Engineer: A lone lysine stands out in an otherwise uncharged, largely hydrophobic site on the T9SS C-terminal target domain-containing protein from Ignavibacteria. The binder is a nanobody, and each chain is numbered sequentially.

Target: MQFEFALEQNYPNPFNPVTTINFTLPNVGTTHELSQQAKLTVYNLLGQEVRTLVNEAKPAGSYQIQFDASDLPSGIYFYSLTYGNHIQTRKLALLK

Starting nanobody: QVQLVESGGRLVQTGGSLRLSCAASGDTSSVDVYGWFRQAPGKEREFVAAIDGDDDRAYYADSVAGRFTISRDNAKNTVALQMNSLKPEDTAIYYCAAFIPIRPAKFQIYWGQGTQVTVSS

Computed backbone of the complex, before any changes:
């Protein structure tokens, strides 16, 4: 199975107060499936971490998580996915 | 490599209106979000308004929603904050900000110098 690193735009966006984030973690090795640390973090516009959605070892594959932002104020946030040397950041918008 | 210069802050009476302007220069095509923040004496800097650089959709803190409007003039690389129905609690230094995503997974925040808004009772 071949997976490529991808962080998808959250849906719905804007959202209130729950959104779904899909991402894909790539194969790292050639033959044996290995897990690497996956970290998915949400930041406010001041650069402060407001939520860690994923912080655990994960094998290559496709994943879906929900982000419940009911405790956060309306605004624009950034979410960033790290896996090995792969990294991607996108913005999302909470409109309560 | 973005420079931001705010202007328009002054003393106004409660219930008054004021328009702040932010001139952006440098590598402005990379800006993902423009924002306005404010900081009152003895308080932390707080979010006021943001405008998405891609679709110009605007977002506001609950405390200013319905009273303030953020807007862009792409031709002049300016971002404005129209402030209506001003209250004494709106008194603060207002900062313009630009947010540019950078590798590997961070964003660079560029700040202006700030402009003082004082709302008298």
């Amino acid at each position: 199975m071949q997976f490529e690193f991808a962080l998808e735009q959250n849906y719905p966006n804007p959202f209130n107060p729950v959104t779904t984030i899909n991402f894909t973690l790539p194969n790292v090795g050639t033959t044996h499936e290995l897990s690497q640390q996956a970290k998915l973090t949400v930041y406010n516009l001041l650069g402060q971490e407001v939520r860690t959605l994923v912080n655990e070892a994960k094998p290559a594959g496709s994943y879906q998580i929900q982000f419940d932002a009911s405790d956060l104020p309306s605004g624009i946030y950034f979410y960033s996915l790290t896996y090995g040397n792969h990294i991607q950041t996108r913005k999302l918008a909470l409109l309560k | 490599q973005v420079q931001l210069v705010e202007s328009g802050g002054r003393l106004v009476q409660t219930g008054g209106s004021l328009r702040l302007s932010c001139a952006a220069s440098g590598d402005t095509s990379s800006v993902d979000v423009y924002g306005w923040f404010r900081q009152a004496p003895g308080k932390e800097r707080e979010f006021v308004a943001a405008i998405d650089g891609d679709d110009d959709r605007a977002y506001y803190a609950d405390s200013v929603a319905g009273r303030f409007t953020i807007s862009r003039d792409n031709a002049k690389n300016t971002v404005a904050l129209q402030m209506n129905s001003l209250k004494p609690e709106d008194t603060a230094i207002y900062y313009c900000a630009a947010f540019i995503p950078i590798r590997p997974a961070k964003f660079q925040i560029y700040w202006g110098q700030g402009t003082q808004v004082t709302v008298s009772s």

How does it sit?

Analyst: All structures and outcomes here are computed, with no measured affinities behind them. Binder D32, D52 and D54 form salt bridges with that lysine, target K91. Framework residues F37, F47 and W111 cover target L45 and L46 between them, while CDR3 reaches target F78.

Engineer: What does D52L do in CDR2?

Analyst: D52 packs against target K91 and pairs with its charge. Replacing it gives a large predicted loss. No reliable pose emerges, perhaps because leucine cannot balance the lysine.

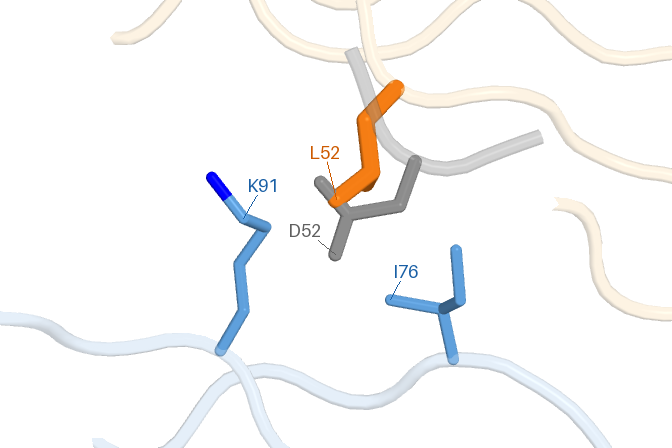
D52L beside target I76 and K91, with the old side chain gray, the new one orange and target residues blue. These views use one predicted model apiece and draw its polar contacts as dashes; the text goes by what most predictions agree on, which may be fewer bonds.

Engineer: And R57Y, in the same loop?

Analyst: R57 rests against target P14. The design scores below the start. Tyrosine only grazes target P14 and L95, so the flexible arginine may fit this edge better.

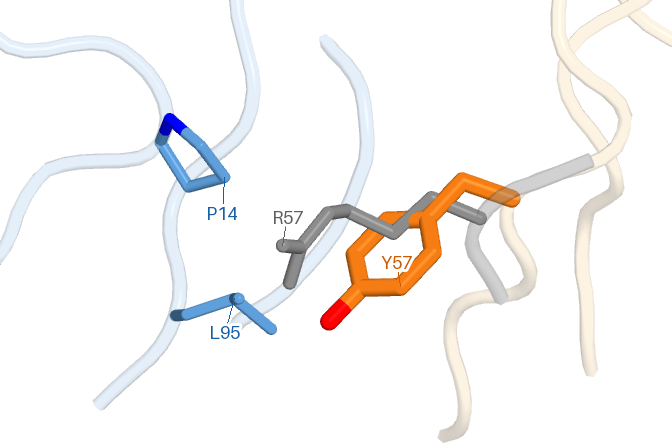
R57Y with target P14 and L95.

Engineer: How does D52M fare?

Analyst: It also removes the salt bridge to target K91, and is predicted to be very damaging. The pose is again uncertain, suggesting that flexibility cannot replace charge.

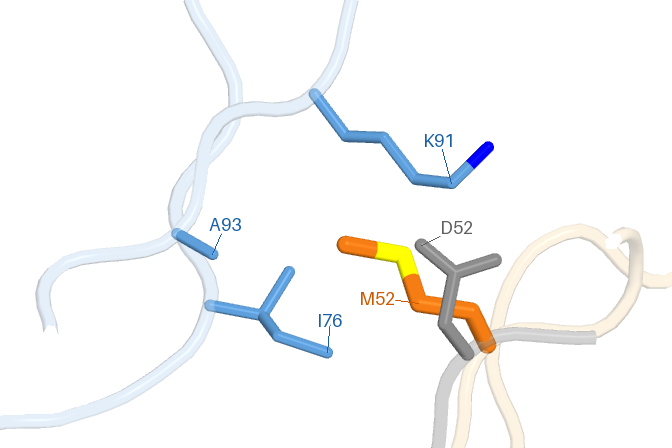
D52M with target I76, K91 and A93.

Engineer: What about F99I in CDR3?

Analyst: F99 lies against target L45. The change is predicted to improve binding and becomes the running best. Isoleucine touches both target L45 and F78. Binder V33 gains L45, P101 gains F78, and A105 moves from target I87 to Y43. Removing the phenyl ring probably lets the surfaces settle together.

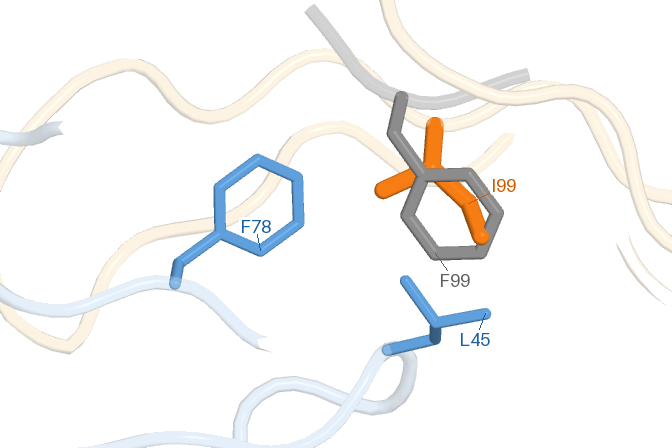
F99I with target L45 and F78.

Engineer: With that carried forward, what does V33L do in CDR1?

Analyst: V33 nestles among target L45, I76 and F78. The design scores far below the running best. Leucine loses L45, and binder D32, D52 and D54 each lose a contact with target K91. Extra length probably displaces the neighboring acids.

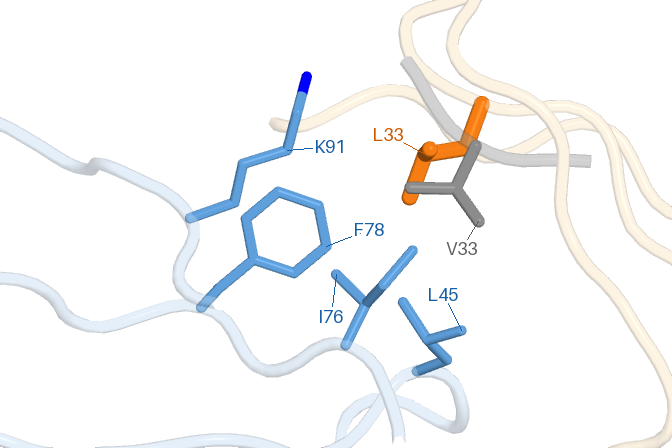
V33L with target L45, I76, F78 and K91.

Engineer: And D52S?

Analyst: The aspartate's salt bridge to target K91 goes, and the predicted effect is negative. Serine does hydrogen-bond to the lysine, which may explain a milder loss than with the hydrophobic replacements.

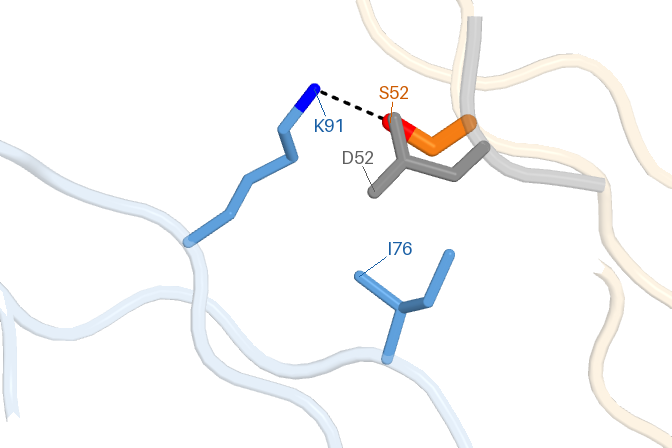
D52S with target I76 and K91.

Engineer: What happens with P104S in CDR3?

Analyst: P104 contacts target S80 and I87. Serine is predicted to be tolerated, though it is not kept. It merely brushes I87, while binder A105 shifts from target Y43 to I87, possibly compensating.

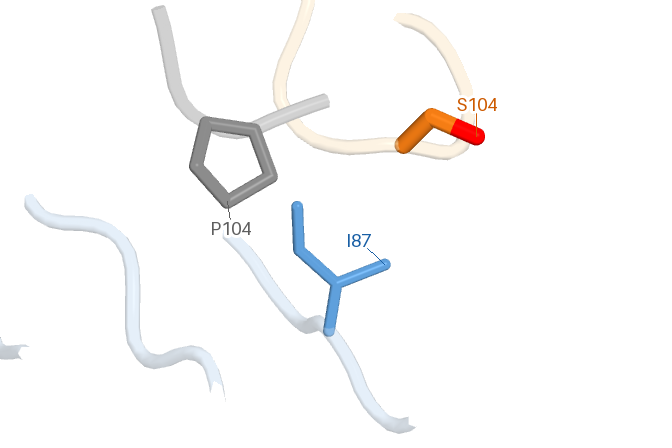
P104S near target I87, with the old binder overlaid on the new pose.

Engineer: How about Y59G in CDR2?

Analyst: Y59 covers target G75, I76, A93 and L95. The design scores about level with the running best, which stays. Glycine hardly reaches G75 and I76; binder V33 loses I76 and F107 gains target L45. The ring apparently brings little net benefit despite its contacts.

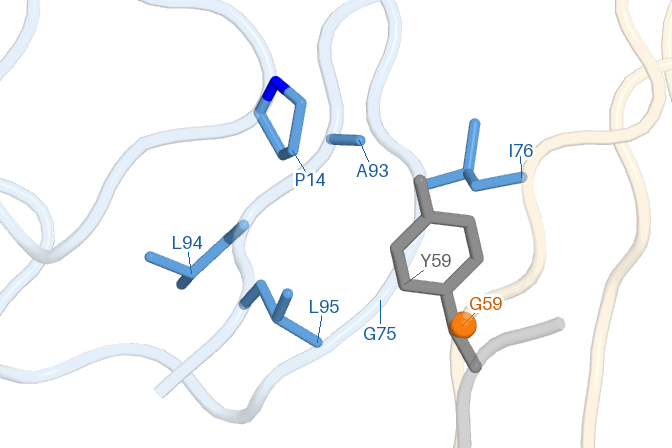
Y59G with target G75, I76, A93 and L95.

Engineer: And A50I, also in CDR2?

Analyst: A50 only skims target L45 and I76. The predicted loss is large. Isoleucine presses against target L45, G75 and I76, but framework F37 and F47 both lose L45. The added bulk seems to prop the framework away.

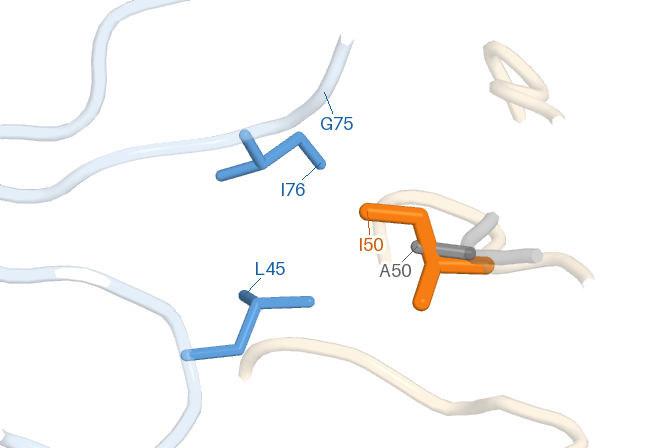
A50I with target L45, G75 and I76.

Engineer: What does V33Y do?

Analyst: It replaces the valine touching target L45, I76 and F78, and is predicted to impair binding severely. The pose shifts, leaving tyrosine against target I76 and K91 and binder A105 against target Q88 and T89. Binder D52 loses its salt bridge and D32 its backbone hydrogen bond to K91. As with leucine, space appears too tight.

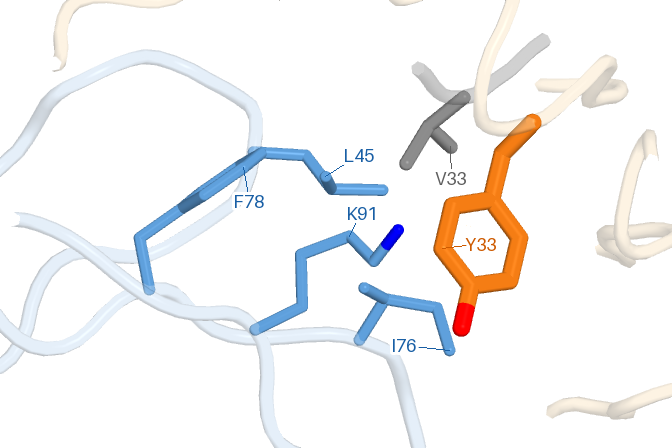
V33Y with target L45, I76, F78 and K91.

Engineer: What about I51Y in CDR2?

Analyst: I51 makes only glancing contact with target I76. The design scores below the running best. Tyrosine finds no stable contact, and binder D32, P101 and A105 each lose one. The effect may be indirect, through loop shape.

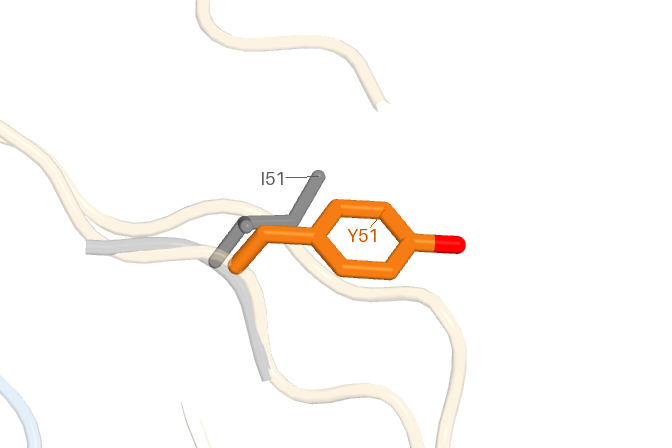
I51Y, with no target residue near enough to draw.

Engineer: And A105L in CDR3?

Analyst: A105 packs against target Y43 and makes a backbone hydrogen bond with it. The predicted effect is neutral, so alanine stays. Leucine keeps the packing without the bond; there seems to be room for bulk, but no reward.

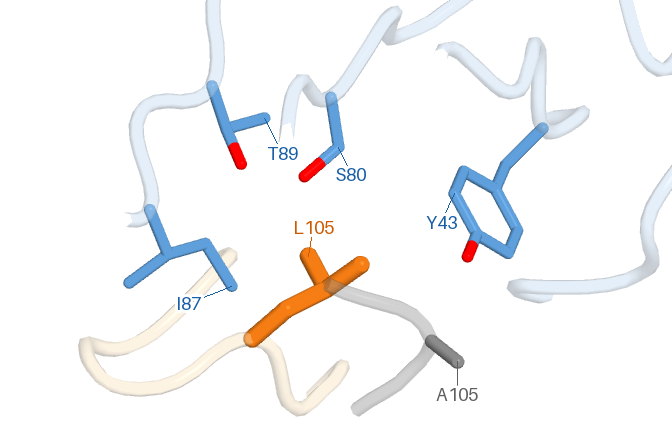
A105L with target Y43, S80, I87 and T89, the old binder overlaid on the new pose.

Engineer: How does D52M behave now that F99I is present?

Analyst: D52 still pairs with target K91, and the change is again predicted to be very damaging. This time methionine settles against target I76 and K91, but the salt bridge is gone, as is binder D32's backbone hydrogen bond. Hydrophobic contact seems a poor substitute for charge.

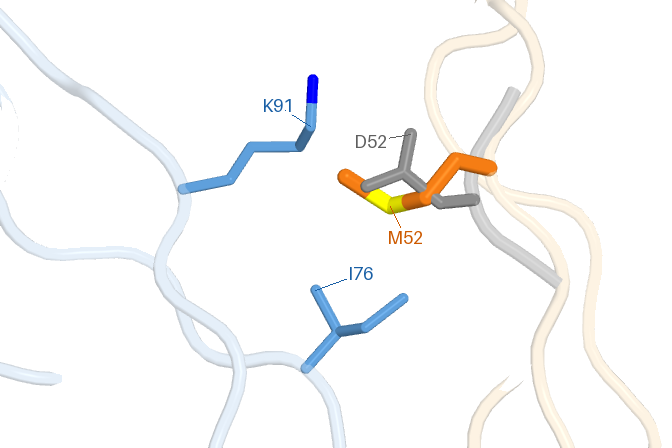
D52M with target I76 and K91.

Engineer: What about D32E in CDR1?

Analyst: D32 touches target F78 and K91, holding the lysine by a salt bridge and a backbone hydrogen bond. The result is a predicted gain, and it joins the running best. Glutamate keeps both bonds and the F78 contact, while binder F107 gains target L45. The extra methylene may ease the charge pairing.

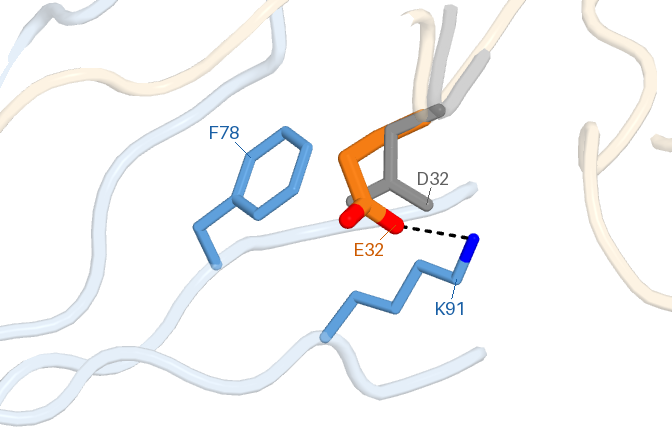
D32E with target F78 and K91.

Engineer: On that background, what does I99H do?

Analyst: I99 sits against target L45 and F78. Histidine is predicted to be tolerated, but is not carried forward. It keeps both contacts and hydrogen-bonds to the L45 backbone, while binder E32 and P101 lose F78. These effects may cancel.

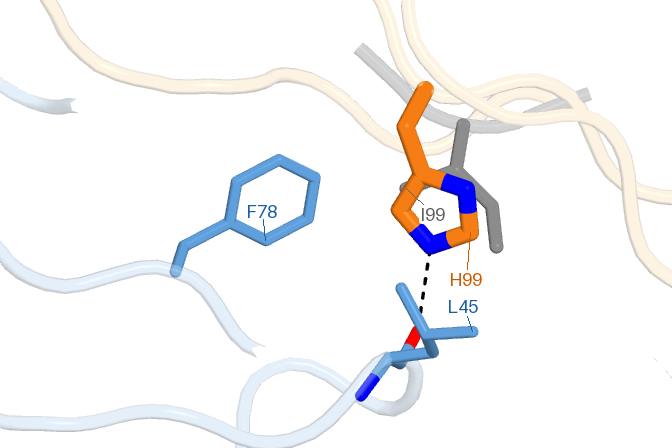
I99H with target L45 and F78.

Engineer: And F107W in CDR3?

Analyst: F107 fits among target Y43, L45, G47 and F78. The predicted effect is negative. Tryptophan loses L45, binder P101 loses F78, and P104 loses target Y43 and S80. Although binder A105 gains target I87 and T89, the larger ring probably unseats the loop.

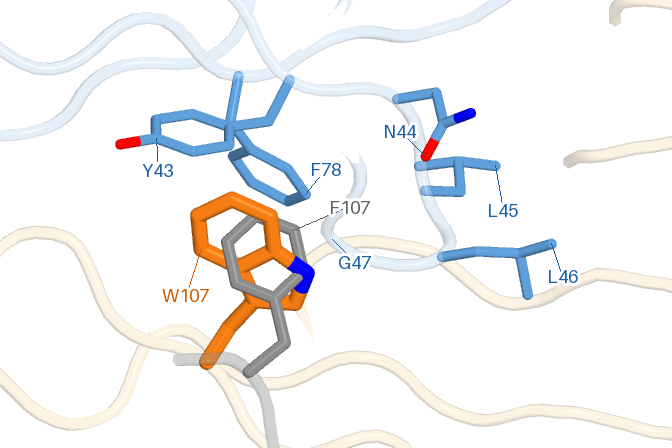
F107W with target Y43, L45, G47 and F78.

Engineer: How does E32Y fare?

Analyst: E32 touches target F78 and binds K91 through both charge and a backbone hydrogen bond. The design scores far below the running best. Tyrosine keeps F78 and the hydrogen bond but forms no salt bridge, and binder P101 and P104 lose contacts. The missing charge is a likely cause, perhaps compounded by bulk.

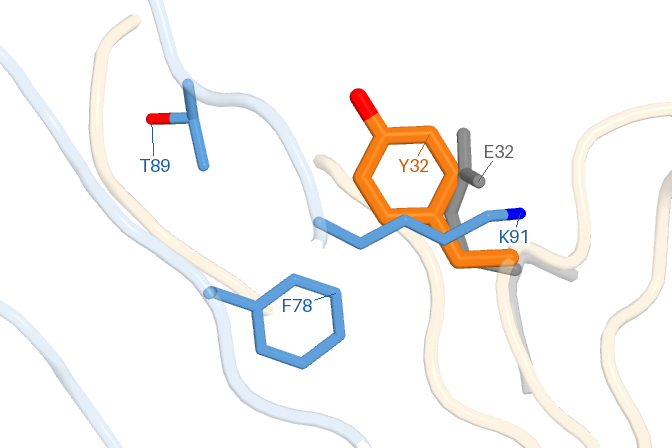
E32Y with target F78, T89 and K91.

Engineer: And Y59I?

Analyst: The tyrosine lies across target G75, I76, A93 and L95. The change is predicted to be advantageous and is kept. Isoleucine retains all four contacts and adds target S74, which also gains a hydrogen bond from framework D62. Since glycine merely matches tyrosine, a compact hydrophobic group may offer the packing without the ring's bulk.

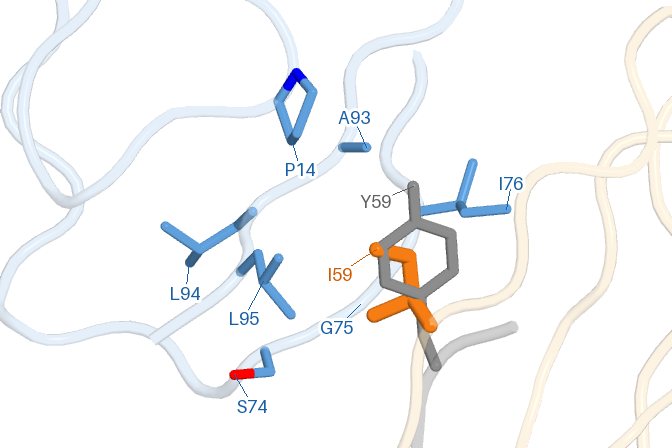
Y59I with target S74, G75, I76, A93 and L95.

Engineer: Which design is best overall?

Analyst: D32E+Y59I+F99I scores far above the start, with a confidently predicted interface.

Its sequence is: QVQLVESGGRLVQTGGSLRLSCAASGDTSSVEVYGWFRQAPGKEREFVAAIDGDDDRAIYADSVAGRFTISRDNAKNTVALQMNSLKPEDTAIYYCAAIIPIRPAKFQIYWGQGTQVTVSS

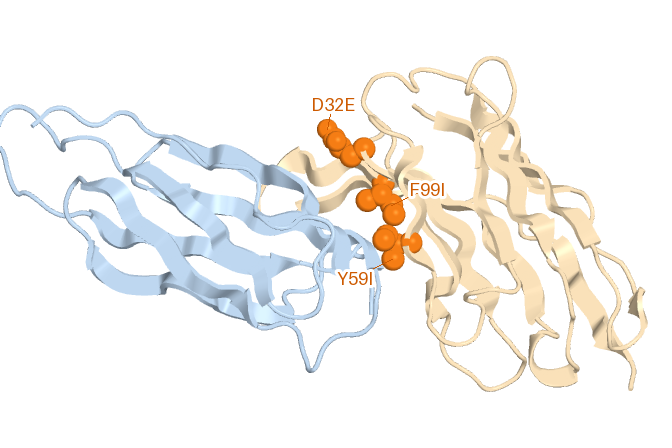
The final complex, with the target pale blue, the binder pale orange and the side chains that differ from the start as orange spheres.

Engineer: So what does this target want from a binder?

Analyst: The predictions favor acids around target K91: aspartate at binder 52 and glutamate at 32, alongside the untested D54. On the hydrophobic face, they favor isoleucine at binder 59 against target I76, A93 and L95, and isoleucine or histidine at 99 against target L45 and F78. Binder V33 and A50 are best left small, with F107, R57 and I51 retained and the framework aromatics resting on target L45 and L46. Binder 104 and 105 appear more forgiving. The changes to avoid are removing the charge at 32 or 52 and adding bulk at 33, 50, 51 or 107.